A binding site that mixes aromatic and aliphatic side chains with acidic and basic ones poses a double problem: a binder must shield the nonpolar surface from water without leaving nearby charges buried and unpaired. The target here was the carbohydrate diacid transcriptional activator CdaR from Clostridium magnum, possibly a single domain of it, and the binder was a helical miniprotein of 91 residues.

Target sequence: MEECSENIDVVDFCHPSLLQLIDYDKKNNTLHAHTLYSYLMNNKSKAKTALALNISRNTLIYRINQINKIIKKDLSDENFAFKLLFSYKVLEFAGEEDNVFGRKNTPMVHETRG

Starting binder sequence: NDEDFAARFRGLAARARRLLAQGKADPRVTRFALFLAETLADLFELAEEYFGERAGDPRARRERRRFLRVMRRMYRRVDRLIERLEREAAQ

Here is the predicted structure of the unmutated complex.
């Protein structure tokens, strides 16, 4: 019995752009979905995101450019950003966090003072 | 306040918790409804922090108005799901 999905399909709550990015990551062995999550959670600050991911700013800029090519939607649109963040949380709930987040322990160096 | 979606989503979460306590509706679907309500409340607060920091920017104010329309739509979706579960529990 494939279960509870007949009442709720959690994928229906996920924006297709995120699903496309995850499929790309699986095919290409990349961490773009993880990078995008960190970027959105840091209010689209490249400096904060590079620090949180422990990568160079140039590496982050390259990854963001690749993400933009795959998604083809405007990440500066806060409504789109919200829908993406919500989709990430739904996938985490469904037990898909390993596929999305890569299960890396990213240091929590993003602390705001003011 | 009809724009306090954190409080509104937490109200939906309270309804889902009562359904879990009753144990009569599908528990996996009810836990998902609870998760949605709690997550939307948290993400609403995050977004409102963003908009609050940019309250003087007309573009951000326009984006916030659009955002609130999205929140109303998400509220209706979760509310309808919980209403369905409440009807199931009443049978």
């Amino acid at each position: 019995m494939e279960e509870c999905s007949e009442n709720i399909d959690v994928v229906d709550f996920c924006h297709p752009s995120l699903l496309q990015l995850i499929d790309y990551d699986k095919k290409n062995n990349t961490l773009h979905a993880h990078t995008l999550y960190s970027y959105l959670m840091n209010n689209k600050s490249k400096a904060k995101t590079a620090l949180a991911l422990n990568i160079s700013r140039n590496t982050l800029i390259y990854r963001i450019n690749q993400i933009n090519k795959i998604i083809k939607k405007d990440l500066s649109d806060e409504n789109f950003a919200f829908k993406l963040l919500f989709s990430y949380k739904v996938l985490e709930f469904a037990g898909e966090e390993d596929n999305v987040f890569g299960r890396k322990n990213t240091p929590m160096v993003h602390e705001t003072r003011g | 306040n009809d724009e306090d979606f954190a409080a509104r989503f937490r109200g939906l979460a309270a309804r889902a918790r009562r359904l879990l306590a009753q144990g009569k509706a599908d528990p996996r679907v009810t836990r998902f409804a609870l998760f949605l309500a709690e997550t939307l409340a948290d993400l609403f607060e995050l977004a409102e922090e963003y908009f609050g920091e940019r309250a003087g920017d007309p573009r951000a104010r326009r984006e916030r108005r659009r955002f609130l329309r999205v929140m109303r739509r998400m509220y209706r979706r979760v509310d309808r799901l919980i209403e369905r579960l409440e009807r199931e529990a009443a049978q």

All structures and binding outcomes were computational predictions, and none was measured. Each candidate introduced swaps into the binder and was compared with the working design, the best up to that point. The starting binder had no reliably modelled position on the target.

## Candidate 1: V29H/F35L

V29H/F35L altered the binder's second helix, where neither Val29 nor Phe35 had assignable contacts. Predicted binding was essentially unchanged. The placement remained uncertain, leaving little to learn about either side chain, and the starting binder was retained.

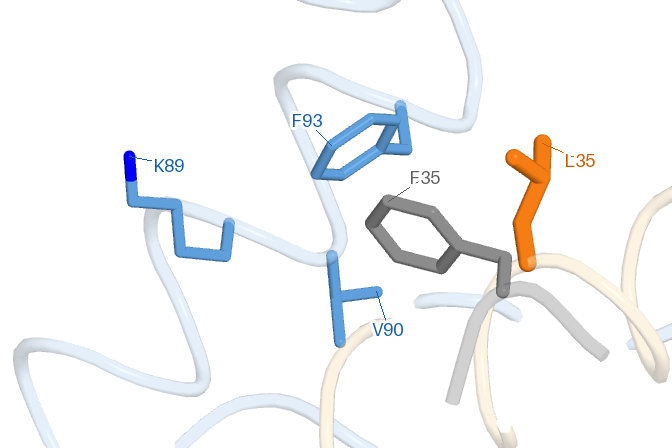
F35L is shown with target Lys89, Val90 and Phe93, with the old side chain in gray, the new one in orange and target residues in blue. These views use one predicted model apiece and draw its polar contacts as dashes; the text follows the consensus of the predictions, so the two can differ.

## Candidate 2: E53P/R73D

E53P/R73D replaced a loop glutamate and a third-helix arginine, both without known contacts. Predicted binding was much stronger, and this became the working design. The binder now took a defined position, yet neither new residue touched the target consistently. Proline may have stiffened the loop, or the charge reversal may have suited nearby target Lys83, but the contacts did not explain the gain.

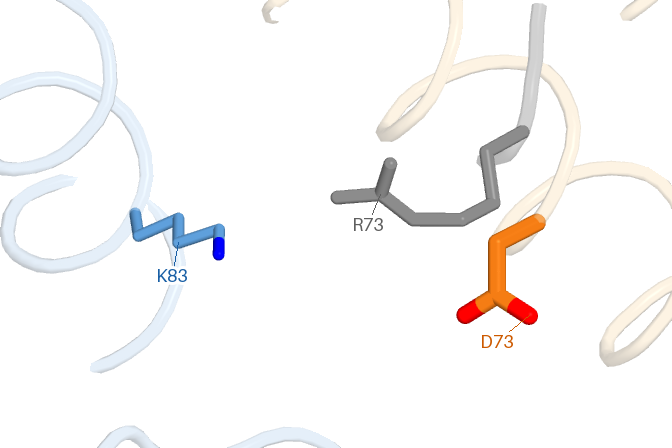
R73D is shown with target Lys83.

## Candidate 3: F35H/F67N/M74I

F35H/F67N/M74I changed three nonpolar residues. Binder Phe35 had rested on target Lys89, Val90 and Phe93, Phe67 on Phe82, and Met74 on Phe13 and Phe86; a backbone hydrogen bond also linked Phe67 to target Asn79. The swaps were predicted to destabilize the complex greatly and were discarded. No reliable placement remained, possibly because too much nonpolar packing was disturbed at once.

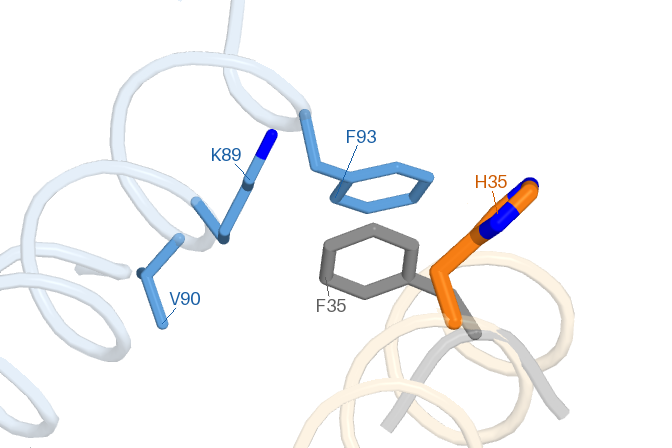
F35H is shown with target Lys89, Val90 and Phe93.

## Candidate 4: F35Y/V70G

F35Y/V70G added a hydroxyl to the ring lying on target Lys89, Val90 and Phe93, and removed a valine that had touched target Lys83. The pair was predicted to stabilize the complex greatly and was carried forward.

Binder Tyr35 stayed against Lys89 and Phe93 and hydrogen-bonded to the Lys89 backbone. Gly70 made no steady contact, while binder Tyr50 and Phe51 reached target Phe82. The hydrogen bond may have anchored the ring, and glycine may have allowed a closer approach.

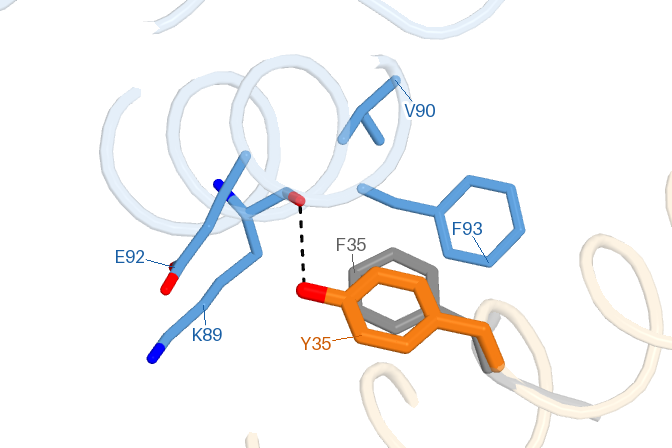
F35Y is shown with target Lys89, Val90, Glu92 and Phe93.

## Candidate 5: F44H/R77Q

In F44H/R77Q, binder Phe44 had no steady target contact, whereas Arg77 had lain against target Phe13 and hydrogen-bonded to the Asp12 backbone. Predicted binding was much weaker, and neither swap was kept. Gln77 only grazed target Phe13 and Phe86, and binder Leu43 left Phe86. His44 made no contact either, but its polarity may have disturbed the binder's own packing.

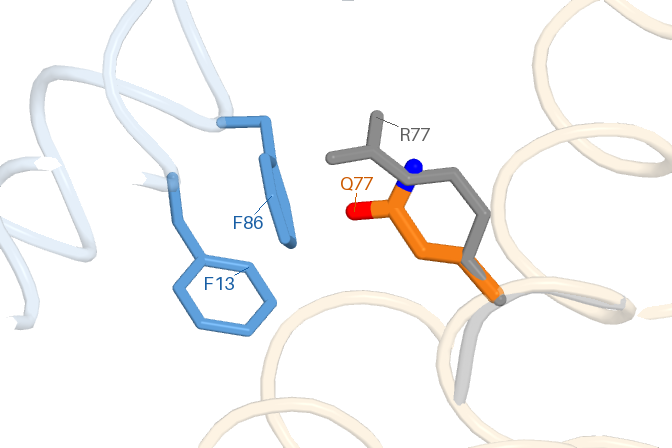
R77Q is shown with target Phe13 and Phe86, with the old binder laid onto the new pose.

## Candidate 6: E63Q/R69E/R77Q

E63Q/R69E/R77Q removed an acid lying against target Asp77, reversed a noncontacting charge and again replaced the arginine at target Asp12 and Phe13. The set was predicted to destabilize the complex and was dropped. Binder Gln63 merely brushed target Ser76 through Asn79, Glu69 touched nothing consistently, and Gln77 scarcely reached Phe13. Any relief of repulsion was apparently outweighed by lost contacts, including binder Leu43 on target Phe86.

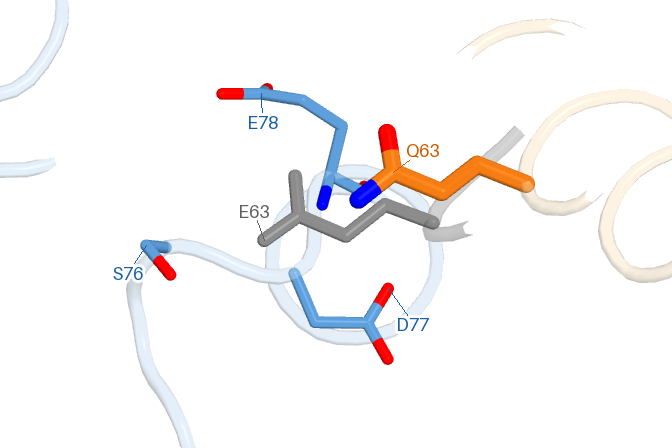
E63Q is shown with target Ser76, Asp77 and Glu78.

## Candidate 7: R77Q/E83R

R77Q/E83R paired replacement of the same arginine, which met target Asp12 and Phe13, with a charge reversal at the noncontacting binder Glu83. Predicted binding was weaker, so the working design stood. Gln77 again lacked the hydrogen bond, Arg83 found no partner, and binder Tyr50 and Phe51 left target Phe82. In this arrangement, glutamine may have been too short to replace arginine.

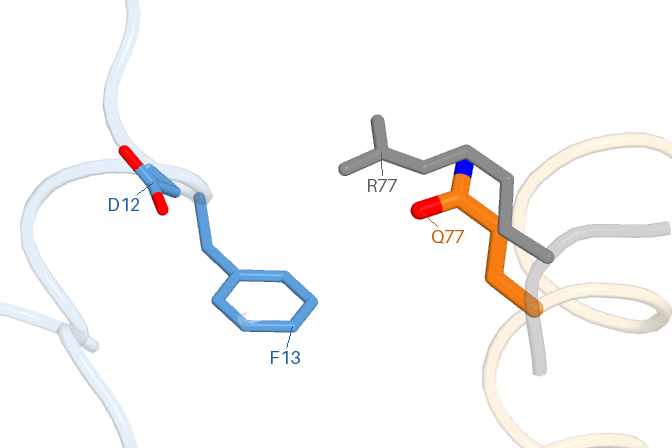
R77Q is shown with target Asp12 and Phe13.

## Candidate 8: R31A/L46M/F51L

R31A/L46M/F51L changed binder Arg31, which grazed target Phe93, and Leu46 and Phe51, which both lay on target Phe82. Predicted binding weakened, and the swaps were set aside. Ala31 still grazed Phe93, Met46 lost contact and Leu51 touched target Glu78 instead. Binder Leu40 and Met71 reached Phe82, but apparently did not compensate, and Met74 also left target Phe13.

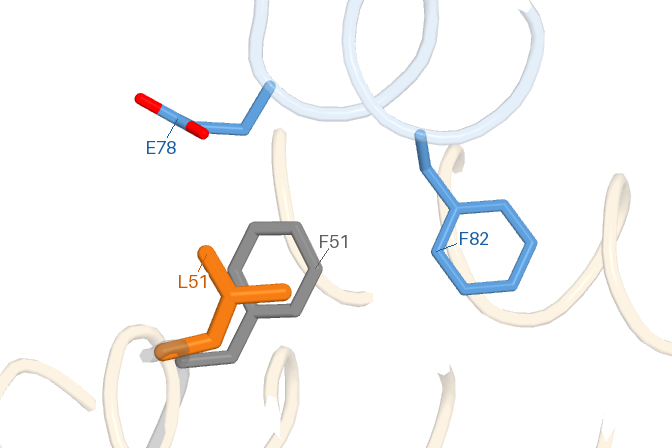
F51L is shown with target Glu78 and Phe82.

## Candidate 9: A41L/M74V/R77Q

A41L/M74V/R77Q enlarged a noncontacting alanine, shortened the methionine on target Phe13 and Phe86, and replaced the arginine at target Asp12 and Phe13. Together they were predicted to stabilize the complex, and all were adopted.

The binder shifted. Its Val74 lay against target Phe82 and Phe86, Gln77 preserved both the Asp12 backbone hydrogen bond and the Phe13 contact, and Leu41 had no steady contact. The new position may have brought glutamine within reach, suggesting that its value depended on the accompanying swaps.

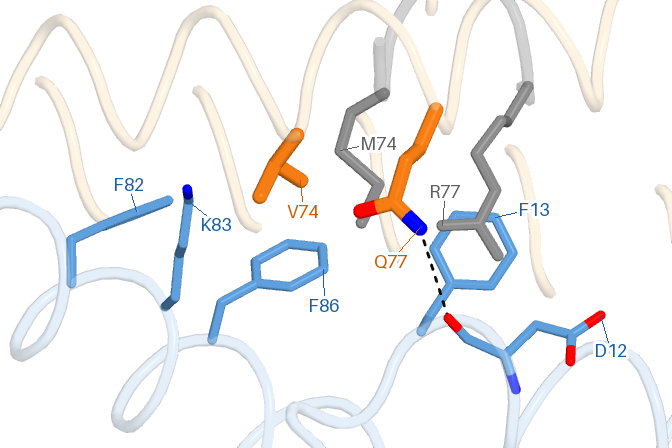
M74V and R77Q are shown with target Asp12, Phe13, Phe82, Lys83 and Phe86.

## Candidate 10: E45R/F67S

E45R/F67S reversed a noncontacting charge and removed a ring that had rested on target Phe82. Predicted binding was stronger, giving a new working design. Arg45 made no steady contact, and Ser67 only skimmed target Glu78, Asn79 and Phe82. However, binder Phe32 gained target Ile8, Leu40 gained Phe82, and Leu43 gained Lys89. Removing bulk may have let the second helix settle, although neither swap was tested alone.

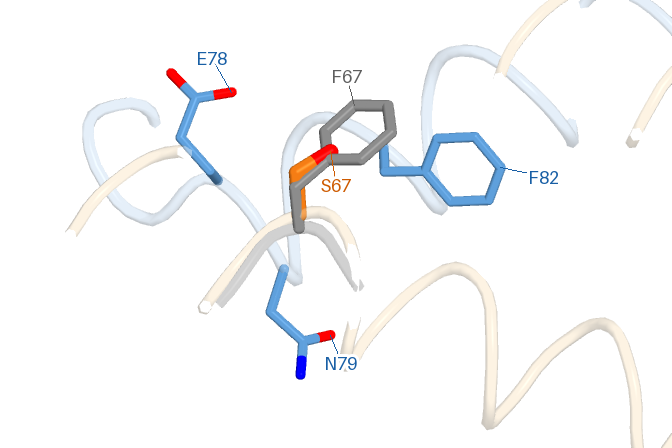
F67S is shown with target Glu78, Asn79 and Phe82.

## Candidate 11: Y50R/R84Y

Y50R/R84Y replaced binder Tyr50, which touched target Asn43, and Arg84, which grazed target Ile8. Predicted binding stayed about the same, and the pair was not adopted. Arg50 kept Asn43 and hydrogen-bonded to the target Met41 backbone; Tyr84 lay on Ile8 and hydrogen-bonded to target Asn7. These peripheral bonds may have offered little over bonds to water, and binder Phe32 lost Ile8.

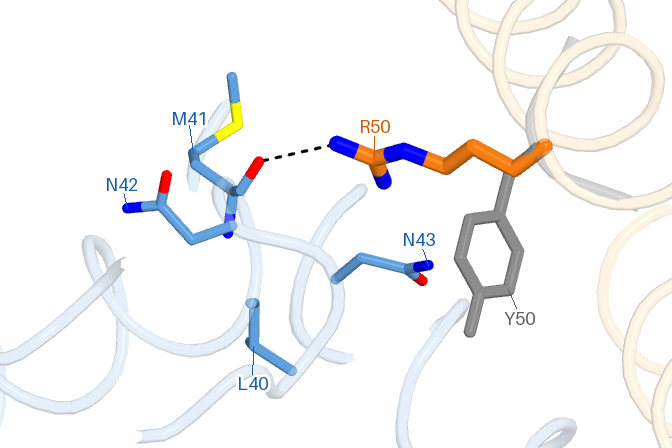
Y50R is shown with target Leu40, Met41, Asn42 and Asn43.

## Candidate 12: G70W/Q77R

G70W/Q77R enlarged a glycine that skimmed target Asn79, Phe82 and Lys83, and restored arginine where glutamine touched target Phe13. The pair was predicted to destabilize the complex and was not kept.

Trp70 contacted target Phe82, Lys83 and Phe86, and Arg77 hydrogen-bonded to the Asp12 backbone. But the binder moved: its Leu40 lost Phe82, and Leu43 lost target Leu85 and Lys89. The large indole probably made its contacts at the second helix's expense.

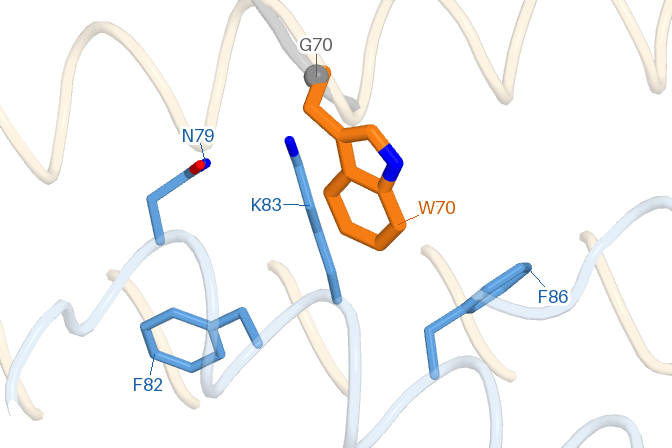
G70W is shown with target Asn79, Phe82, Lys83 and Phe86, with the old binder laid onto the new pose.

## Candidate 13: A14R/Y35F/S67F

A14R/Y35F/S67F changed a noncontacting first-helix alanine, the tyrosine hydrogen-bonded to target Lys89, and the serine beside target Glu78, Asn79 and Phe82. Predicted binding was weaker, and the working design was retained. Phe35 kept its packing without the hydrogen bond, and Arg14 made no contact. Phe67 regained Phe82, while binder Leu40 lost it and Leu43 lost Lys89. Both the missing hydroxyl and the restored bulk may have contributed.

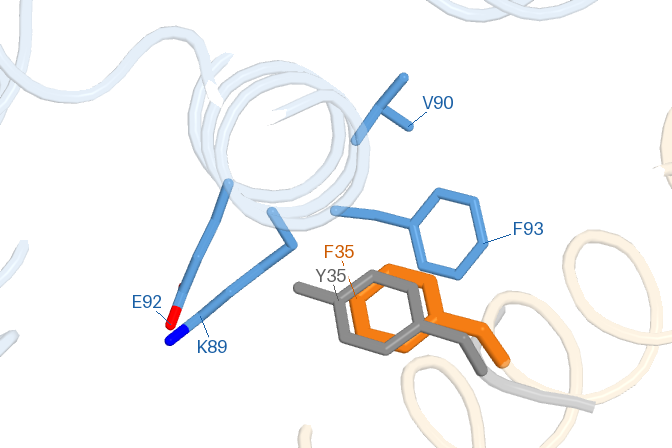
Y35F is shown with target Lys89, Val90, Glu92 and Phe93.

## Candidate 14: F32M/L43P

F32M/L43P replaced binder Phe32, which touched target Ile8, Val10, Phe13, Val90 and Phe93, and Leu43, which touched target Phe82, Leu85, Phe86 and Lys89. The swaps were predicted to destabilize the complex severely and were discarded. Met32 lost Ile8 and Val10, and Pro43 retained only Leu85. Proline probably distorted the helix, since binder Tyr35 also lost its backbone hydrogen bond and Thr39 left Phe86.

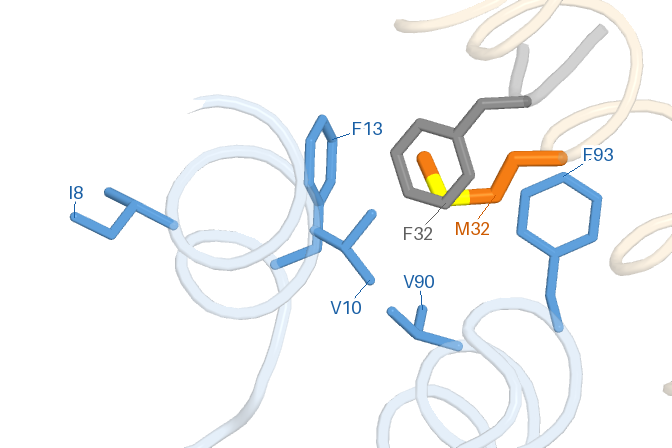
F32M is shown with target Ile8, Val10, Phe13, Val90 and Phe93.

## Candidate 15: Y35V/L40F/L85P

Y35V/L40F/L85P altered the tyrosine on target Lys89 and Phe93, the leucine on target Phe82 and Phe86, and a noncontacting third-helix leucine. Predicted binding was far weaker, and none was kept. The binder could no longer be placed reliably. Loss of the tyrosine, crowding at binder position 40 and a helix-disrupting proline were all plausible causes.

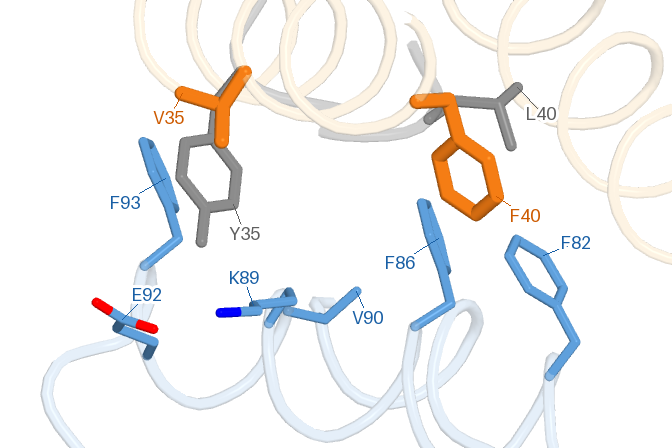
Y35V and L40F are shown with target Phe82, Phe86, Lys89, Val90, Glu92 and Phe93, with the variant laid onto the earlier design's pose.

## Candidate 16: V78I/Q91D

V78I/Q91D lengthened a valine that grazed target Phe86 and changed the binder's noncontacting terminal glutamine. The predicted stability of the complex was about level, so the working design stood. Ile78 met Phe86 more fully and Asp91 remained unengaged. An extra methylene probably added little against a ring that was already well covered.

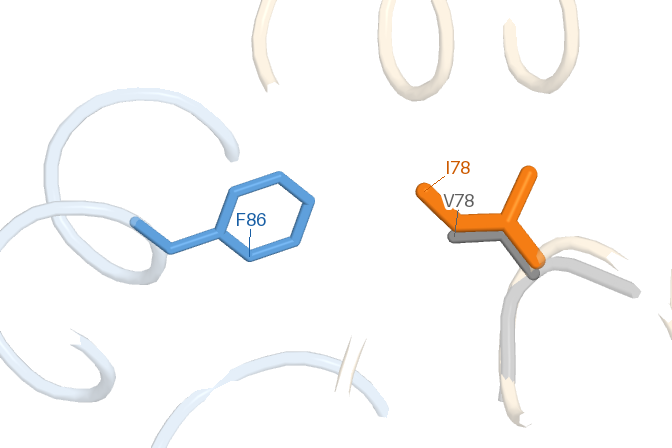
V78I is shown with target Phe86.

## Candidate 17: D26N/R66Q

D26N/R66Q neutralized a loop aspartate grazing target Asn7 and an arginine that formed a salt bridge with target Asp77 and touched Glu78 and Asn79. Predicted binding was comparable, and the swaps were not retained. Asn26 brushed target Ser5 and Glu6, while Gln66 lay against Glu78 and hydrogen-bonded to its backbone. One polar interaction apparently substituted for another.

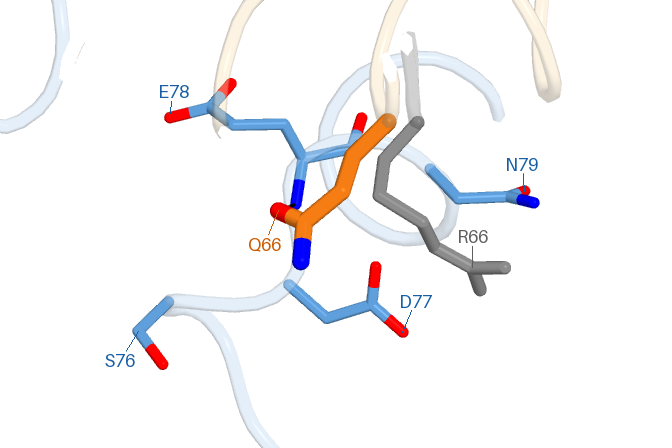
R66Q is shown with target Ser76, Asp77, Glu78 and Asn79.

## Candidate 18: F32L/F51L

F32L/F51L shrank the ring spanning target Ile8, Val10, Phe13, Val90 and Phe93, and another that only brushed target Glu78. Predicted binding was weaker, and the pair was dropped. Leu32 retained only Phe93, and Leu51 had no steady contact. The likelier cause was that leucine could not fill the broad patch at binder position 32.

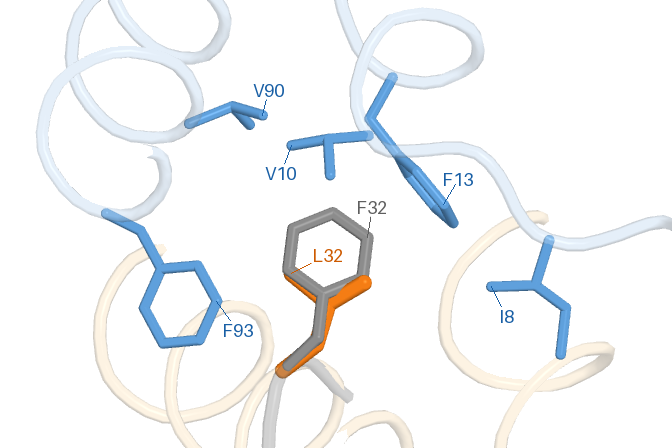
F32L is shown with target Ile8, Val10, Phe13, Val90 and Phe93.

## The final design and the target's preferences

Candidate 10 was the best overall, carrying F35Y/A41L/E45R/E53P/F67S/V70G/R73D/M74V/R77Q. Its interface was modelled with confidence, and its predicted binding was much stronger than that of the starting binder.

Final binder sequence: NDEDFAARFRGLAARARRLLAQGKADPRVTRFALYLAETLLDLFRLAEEYFGPRAGDPRARRERRRSLRGMRDVYRQVDRLIERLEREAAQ

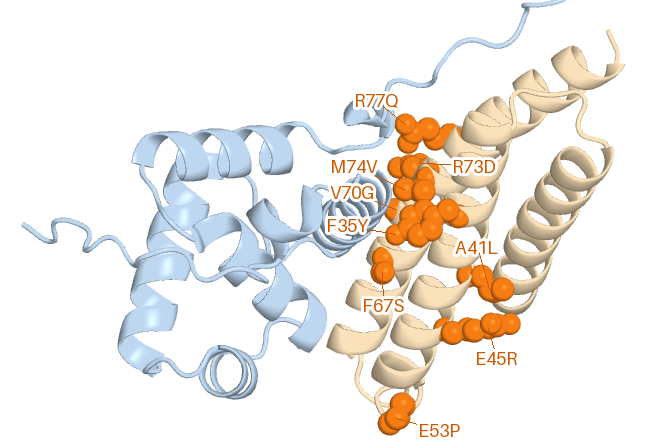
The final complex is shown with the target in pale blue, the binder in pale orange and side chains that differ from the start as orange spheres.

The predictions favored nonpolar coverage of target Phe13, Phe82, Phe86 and Phe93 by the binder's second and third helices. Binder position 32 suited a broad aromatic ring, and position 35 a tyrosine able to hydrogen-bond to the target Lys89 backbone. Binder Leu36, Thr39, Leu40, Leu43, Met71, Val74 and Leu81 supplied compact or flexible packing around the central rings, while small residues at 67 and 70 appeared to leave room for it.

At the margins, binder Asp73 paired with target Lys83 in the final model, binder position 66 accepted arginine or glutamine, and the preference at 77 depended on how the binder sat. Because swaps came in groups, these assignments remained inferences. The predictions argued against proline within the contacting helices, smaller residues at binder positions 32 and 35, and bulk at 67 or 70 that gained local contacts while displacing the second helix.